# Fitting a nanobody to a bacterial methyltransferase

How can one binding surface satisfy exposed hydrophobic side chains, backbone groups that need hydrogen bonds, and charges of both signs? A site on a bacterial class I SAM-dependent methyltransferase poses this problem to a nanobody.

Target sequence: MKPTETGRLYDSIASWWNDQQCQSLAGIHFLDRAIRLCVNQRNALDAGCGSGGRMIAALEKAGFQVTGIDVSQAMIAYARTRHPDSHFMHVEVCAWQPQQQYDAIIAWDSLFHLPYAEQSHVIKKLCNALCGGGVILFTAGGIDGEITGQMCGKEFYYSSLAEEEYLKIMQENGCRCILMDRDQYPEEHVVFIGQKTNMRDTERG

Starting nanobody: QVQLVESGGGLVQAGGSLRLSCAASGFTVSDYYMYWYRQAPGKEREWVAAISRRDGTPEYADSVKGRFTISRDNAKNTVYLQMNSLKPEDTAVYYCYVYRRLDYWGQGTQVTVSA

Structure prediction before any mutation:
């Protein structure tokens, strides 16, 4: 499924999502842990930010200037209303090119909608968009492959790499794994927290 | 099916202690991250403590670190929050929380800390 098709599916449920689902507190503890690990707390990216809410609010409270990206135009419209001090872009992450680096990058329950062929490339892109000492928090299915599933009476596409492949990509792109945990047993849902090395700091010596 | 029942709240003077319990049914607490949240009047719910699945590693919000201890008893399928050195700022409804396909909350237990 192309990212734009996923965006149109989310457009069709955006009102329900904004009223009901965006209030879930799943993952807030992991986000707080990720924020505490950040060397600096200036700029954050929420990749697949949906309608905003809990995660962007926590980032703003910690002092980050937040940029949110999402393929759903309806979700972005809700996010702009909810977070007037943050910046939002209606874009697909596969084609998007970062114009800056970030101290924190969050991709909570967004990357598993990507086409399977794009999984490696997007993780590499996000890791390379981190400042030294920056932190990435993302979730994935953790089992290599593609499936479909039902949500709100609509069929959604999902894909994932194996857990060890995500770890390999992170390590190859300068991110040390801080946490990899299957947090929603029995579901195939894995939380990753990684931290970019401060190689530039050692070179200043 | 999934049910969380908090108990142990009450009125206590500043500097005092309370122990909260969360009895869980419909799932095994050691298979999931288990949380305590609190909500003061007029404020949003905030997480207070978490205990990881399996190995039971605890984690705390800065505002309670060093004063509160989360633990669990797998045989009783129960999660605890030991609250020491209580302050008036700890006054809130305390909720047990788990995410298992959906958010599940207990009914909450009131903790009131008088000056």

Numbering is sequential along each chain and follows no antibody scheme. The target site comprises a loop at S24–A26, a helix bearing H29 and R36, and a strand and loop spanning L179–E187. Each candidate edits the incumbent, the best nanobody so far. All structures and binding effects here come from computation rather than measurement.

## The helix and its neighboring loops

Q: Would E59D, R100L and R101G hurt how this binder sticks to the target?

A: No, they are predicted to help greatly. In CDR2, the shorter D59 keeps the hydrogen bond and packing with target H29, and trades contact with target R33 for a salt bridge to R36. In CDR3, G101 gives up arginine's salt bridge to target E187, while position 100 has no stable contact before or after. The shorter acid may suit the helix better, but its share cannot be separated. All three edits carry forward.

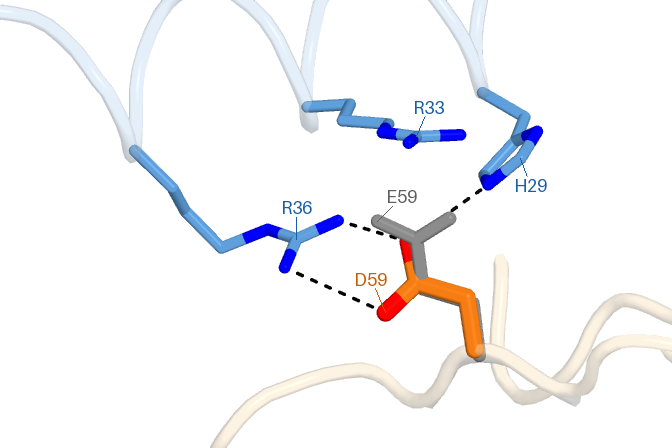
E59D beside target H29, R33 and R36, with the old side chain gray, the new one orange and target residues blue. In every panel, a dashed line is a polar contact in that particular model; a bond that most other predictions lack is treated as absent in the text.

Q: What is the verdict on D31L with Y97K: tighter, looser or the same binding?

A: Much looser, by prediction, so both are rejected. In the incumbent, D31 rests against target Y185, while Y97 covers target L25 and hydrogen-bonds to the A26 backbone. The candidate cannot be placed reliably, though lysine's charge plausibly suits that leucine less than a ring does.

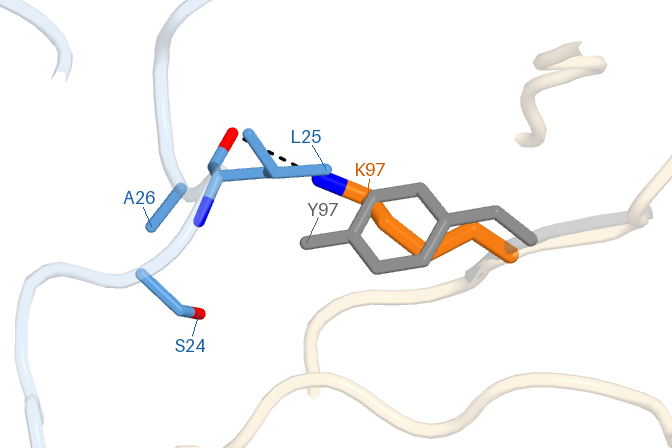
Y97K near target S24, L25 and A26.

Q: Does Y33H do anything to binding at all?

A: Yes, it should weaken it greatly, and Y33 stays. Histidine at this CDR1 position still meets target F30, D181 and D183 and keeps the D181 hydrogen bond. The losses are nearby: binder D31 leaves target Y185, binder Y32 loses its hydrogen bond there, and binder R53 loses its salt bridge to target D181. The larger ring may hold these neighbors in position.

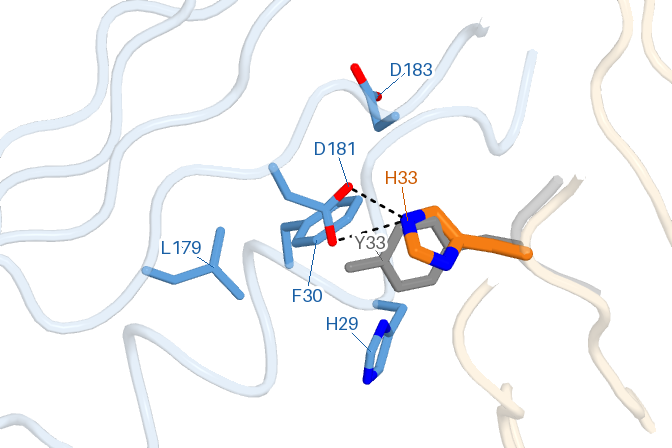
Y33H among target H29, F30, L179, D181 and D183.

Q: Do Y35L and Y99G bring about stronger binding than the incumbent's?

A: No, predicted binding weakens sharply, and neither is kept. Binder Y35 lies against target H29, and binder Y99 against target A26 and Q184. Removing both rings probably costs packing surface, although no dependable complex emerges to confirm it.

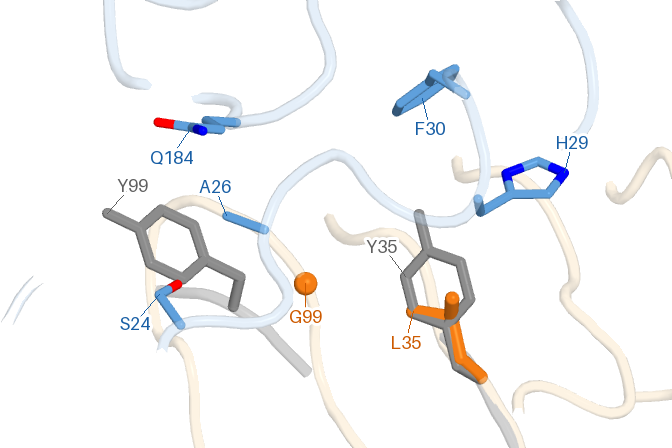
Y99G and Y35L laid onto the incumbent's pose, with target S24, A26, H29, F30 and Q184.

Q: Will the target be bound less tightly after Y97D and Y99F?

A: Yes, far less tightly in the model, so the incumbent stands. F99 preserves the packing with target A26 and Q184, but D97 loses tyrosine's hold on target L25 and A26. Binder D103 also releases target S24, and binder Y32 loses its backbone hydrogen bond to the target. A short acid beside leucine is the likelier culprit, though it is not tested alone.

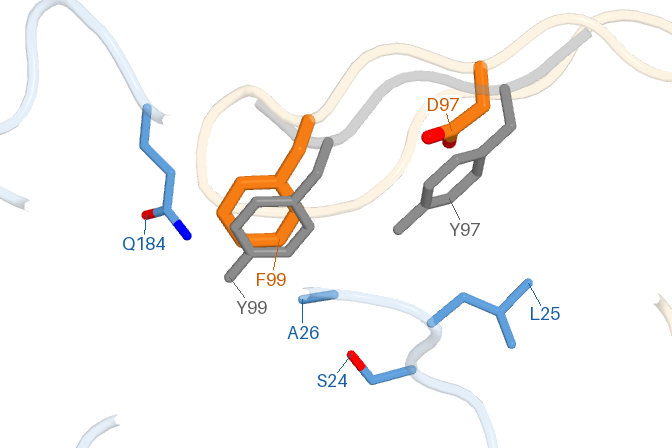
Y99F and Y97D with target S24, L25, A26 and Q184.

## The binder's CDRs across the site

Q: Would R53M, D59N and Y99M hurt the binder's grip?

A: Yes, they are predicted to hurt badly and are dropped. They remove the charges that pair binder R53 with target D181 and binder D59 with target R36, along with the ring beside target Q184. With no trustworthy placement of the candidate, the blame cannot be divided.

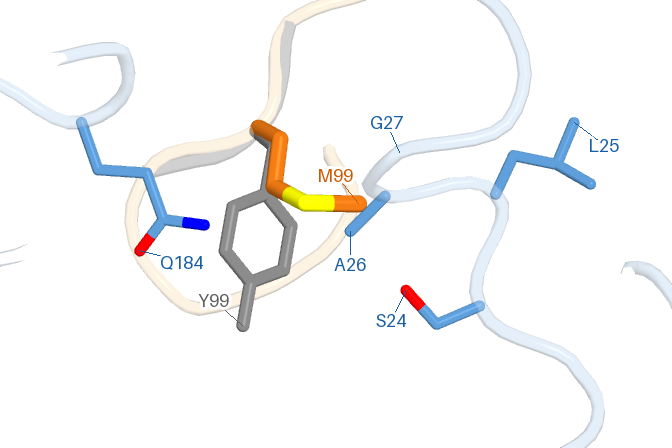
Y99M laid onto the incumbent's pose, with target S24, L25, A26, G27 and Q184.

Q: Is binding tighter, looser or the same with Y32K and Y33N?

A: Looser, as computed, so neither stays. K32 still hydrogen-bonds to the target's Y185 backbone, and N33 to target D181, but the packing of both rings disappears. So do binder D31's contact and binder R53's salt bridge. Hydrogen bonds alone appear insufficient here.

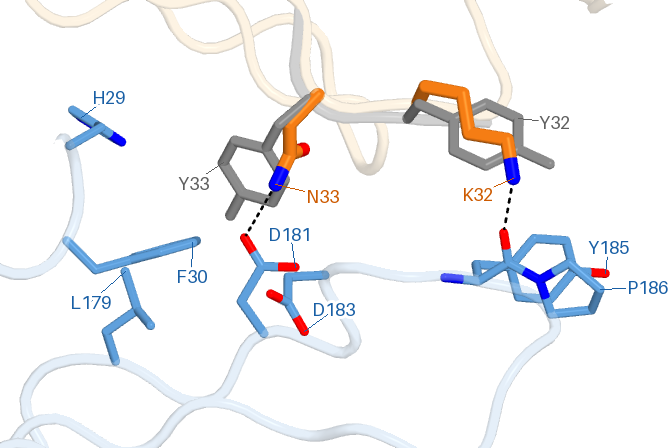
Y33N and Y32K with target H29, F30, L179, D181, D183, Y185 and P186.

Q: Does Y99N affect binding at all?

A: Yes, it is expected to weaken it, and the incumbent holds. Where tyrosine presses against target A26 and Q184, the smaller asparagine only grazes them, and binder Y97 slips off target L25. Reduced packing is the probable cost in this setting.

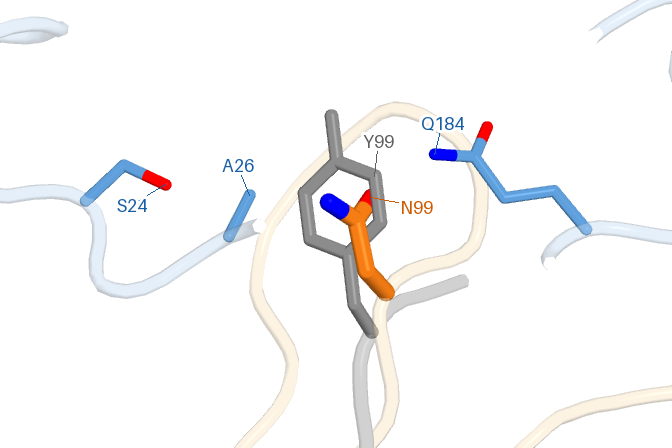
Y99N near target S24, A26 and Q184.

Q: Do R54G and D59E give stronger binding than the incumbent's?

A: No, modelled binding is far weaker, and both are discarded. Binder R54 only brushes target Y185, but glycine could loosen CDR2. Lengthening D59 could disturb its pairing with target R36. Both ideas are tentative because the candidate's position is uncertain.

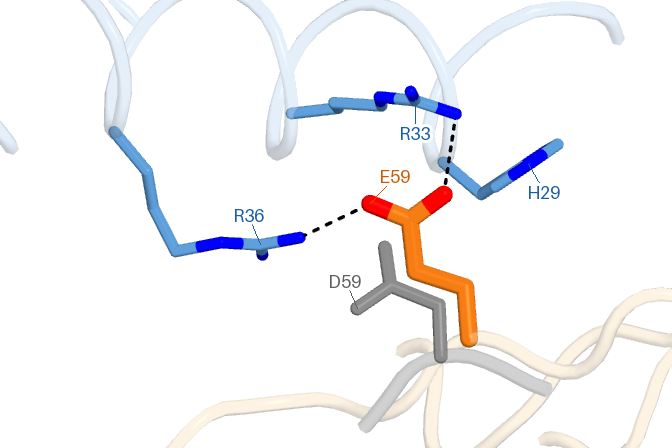
D59E beside target H29, R33 and R36.

Q: Will the target be held less tightly after Y32G and Y35M?

A: Yes, less tightly by prediction, so neither carries forward. G32 loses the packing and hydrogen bond at target Y185, while M35 still meets target H29. Binder R54 gains a salt bridge to target E163 amid other new CDR2 contacts, but the hydrogen bonds from binder Y33 to target D181 and binder D59 to target H29 vanish. The gains apparently fail to cover the losses.

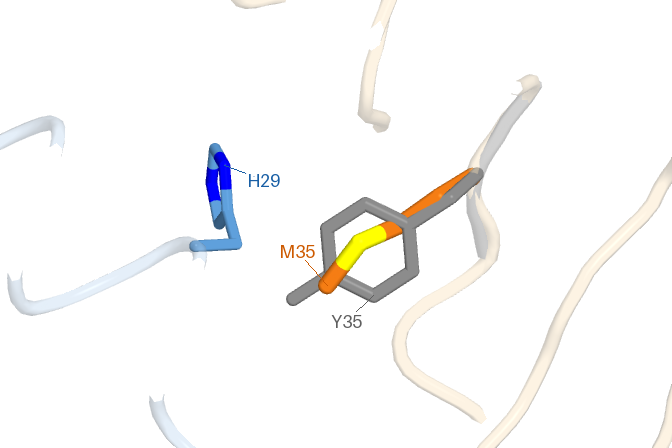
Y35M beside target H29, with the old binder laid onto the new pose.

Q: Would A50D, R54F and Y99G hurt binding?

A: Yes, they should hurt severely, and all are rejected. They put a charge where binder A50 sits against target H29, a ring where R54 skims target Y185, and no side chain where Y99 meets target A26 and Q184. Any could contribute, as no reliable bound arrangement is found.

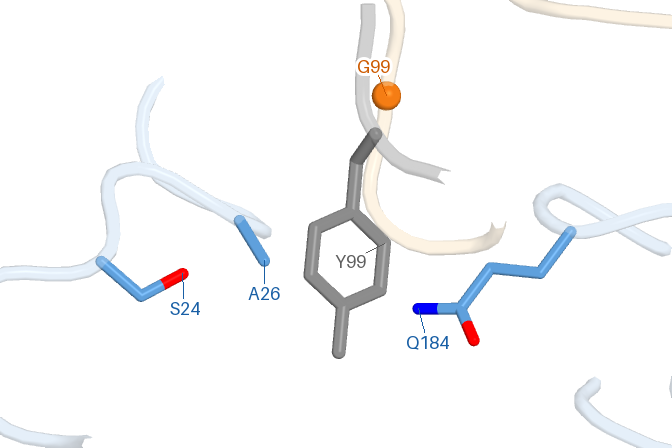
Y99G laid onto the incumbent's pose, with target S24, A26 and Q184.

Q: What is the verdict on Y33G with A50M: tighter, looser or the same?

A: Far looser in the prediction, leaving the incumbent in place. Glycine removes the ring that reaches target F30, D181 and D183, while methionine may crowd target H29 where alanine fits. This reasoning rests on the old contacts, since the new complex is unresolved.

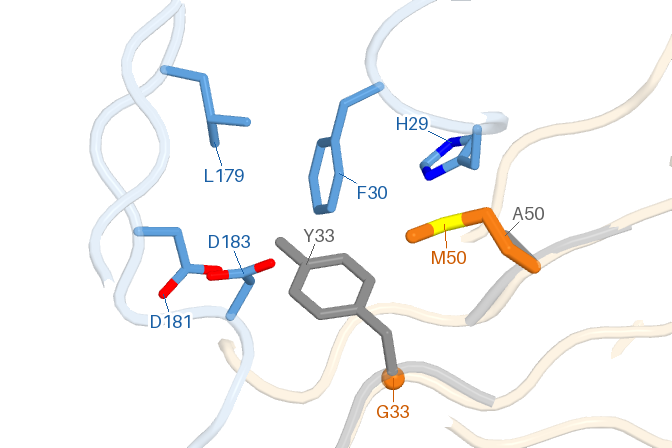
Y33G and A50M laid onto the incumbent's pose, with target H29, F30, L179, D181 and D183.

## The target's strand and Y185 loop

Q: Does Y32H do anything to binding?

A: Yes, it is predicted to strengthen it, and H32 joins the incumbent. Like tyrosine, histidine lies against target Y185 and hydrogen-bonds to its backbone, a combination that lysine and glycine fail to keep. The unchanged contacts do not explain the gain.

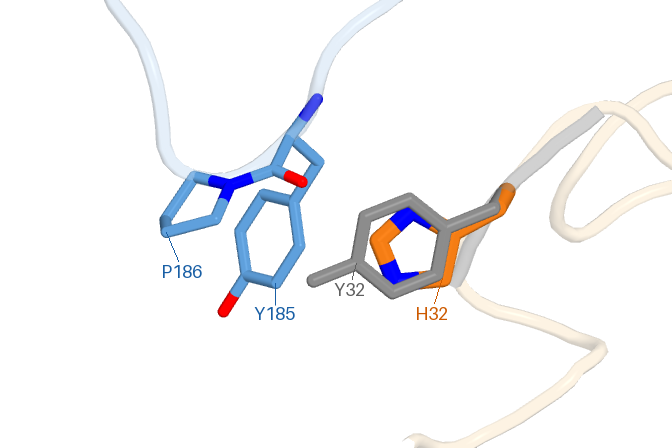
Y32H beside target Y185 and P186.

Q: Do R53Y and Y99N bring about stronger binding than the incumbent's?

A: Yes, stronger binding is predicted, and both carry forward. Y53 exchanges the salt bridge to target D181 for packing, while keeping contact with target R182 and the hydrogen bond to its backbone. Binder D31 and R54 gain hydrogen bonds to target R182 and M180, respectively.

N99 retains contact with target Q184 but not A26. Binder Y97 lets go of target L25 and A26, while binder R45 reaches that leucine. Since Y99N alone is unfavorable in an earlier incumbent, R53Y may drive the gain, but no candidate isolates it.

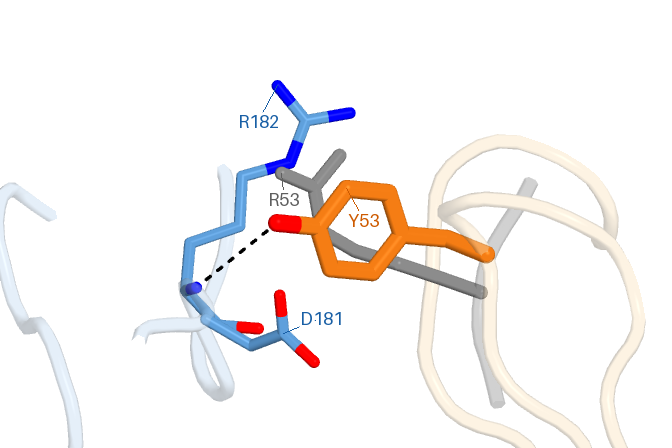
R53Y beside target D181 and R182.

Q: Will the target be bound less tightly after Y53L?

A: Yes, less tightly as modelled, so Y53 stays. Leucine still touches target D181 but loses both interactions with R182. The new hydrogen bonds from binder D31 and R54 also go, as does D31's contact with target Y185. Arginine and tyrosine both have reach and a hydrogen-bonding tip, which may be what leucine lacks.

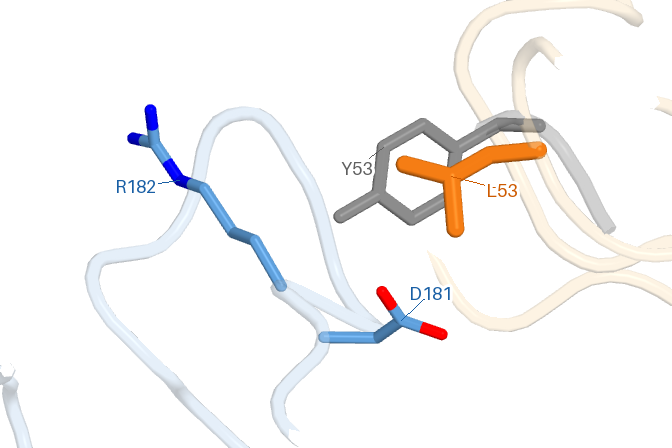
Y53L beside target D181 and R182.

## The helix and the edges of the site

Q: Would D59N and G101R hurt how the binder sticks?

A: Yes, they are expected to hurt greatly, and neither is adopted. N59 lacks the charge that pairs with target R36, and R101 restores bulk where glycine scarcely meets target Q184 and E187. No convincing complex is available to tell these effects apart.

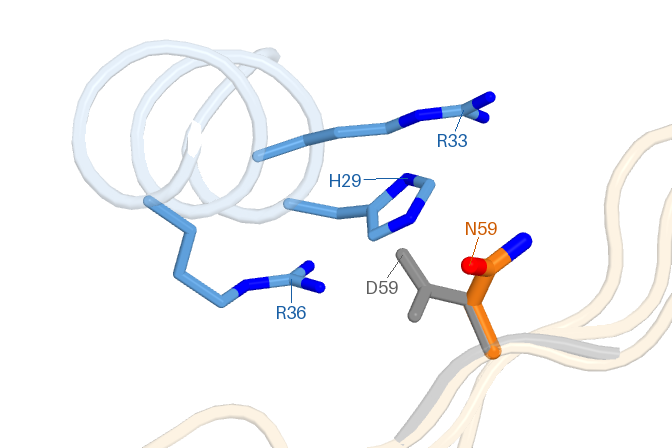
D59N beside target H29, R33 and R36.

Q: Is binding tighter, looser or the same with D31S and D59E?

A: Much looser, by computation, so the incumbent remains. Serine shortens the side chain resting on target Y185, and glutamate lengthens the acid fitted to target H29 and R36. A poorer fit at the helix is plausible, but the candidate's placement is too uncertain to show it.

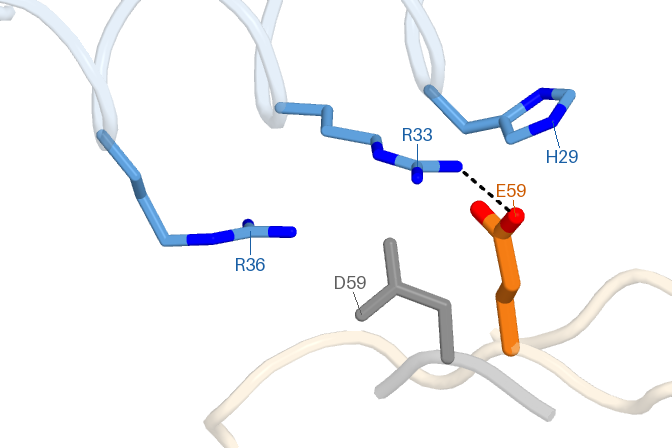
D59E with target H29, R33 and R36.

## The interface as a whole

The best design carries Y32H, R53Y, E59D, Y99N, R100L and R101G. It is predicted to bind far better than the starting nanobody, with a confidently modelled interface.

Final nanobody: QVQLVESGGGLVQAGGSLRLSCAASGFTVSDHYMYWYRQAPGKEREWVAAISYRDGTPDYADSVKGRFTISRDNAKNTVYLQMNSLKPEDTAVYYCYVNLGLDYWGQGTQVTVSA

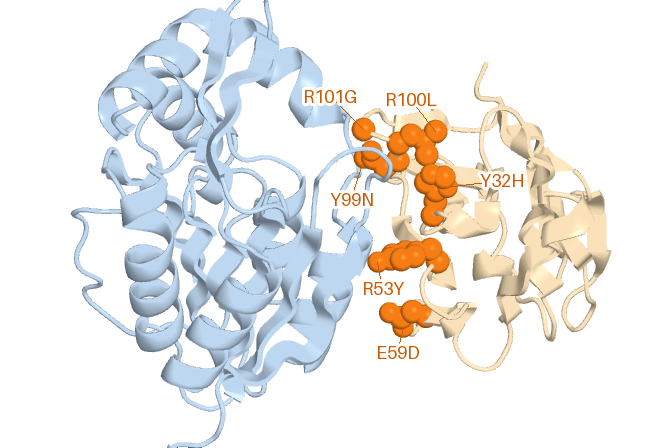
The whole final complex, with the target pale blue, the binder pale orange and side chains that differ from the start as orange spheres.

At the helix, the predictions favor a short acid at binder position 59, reaching target H29 and R36. Every candidate that replaces D59 with glutamate or asparagine fares far worse, although each carries other edits. Binder Y35, W47 and the small A50 complete the packing around target H29.

Along the strand and its loop, they favor rings that also hydrogen-bond: binder Y33 at target D181, binder Y53 at target R182 and binder H32 at target Y185. Framework residues Y37, R45 and W105 cover target L25, while binder N99 is favored only in the company of H32 and Y53.

The predictions argue against shrinking binder Y33 or placing leucine at 53. Less directly, because the evidence comes from combined edits, they also discourage charge at 97, charge or bulk at 50, and glycine in place of an interface ring.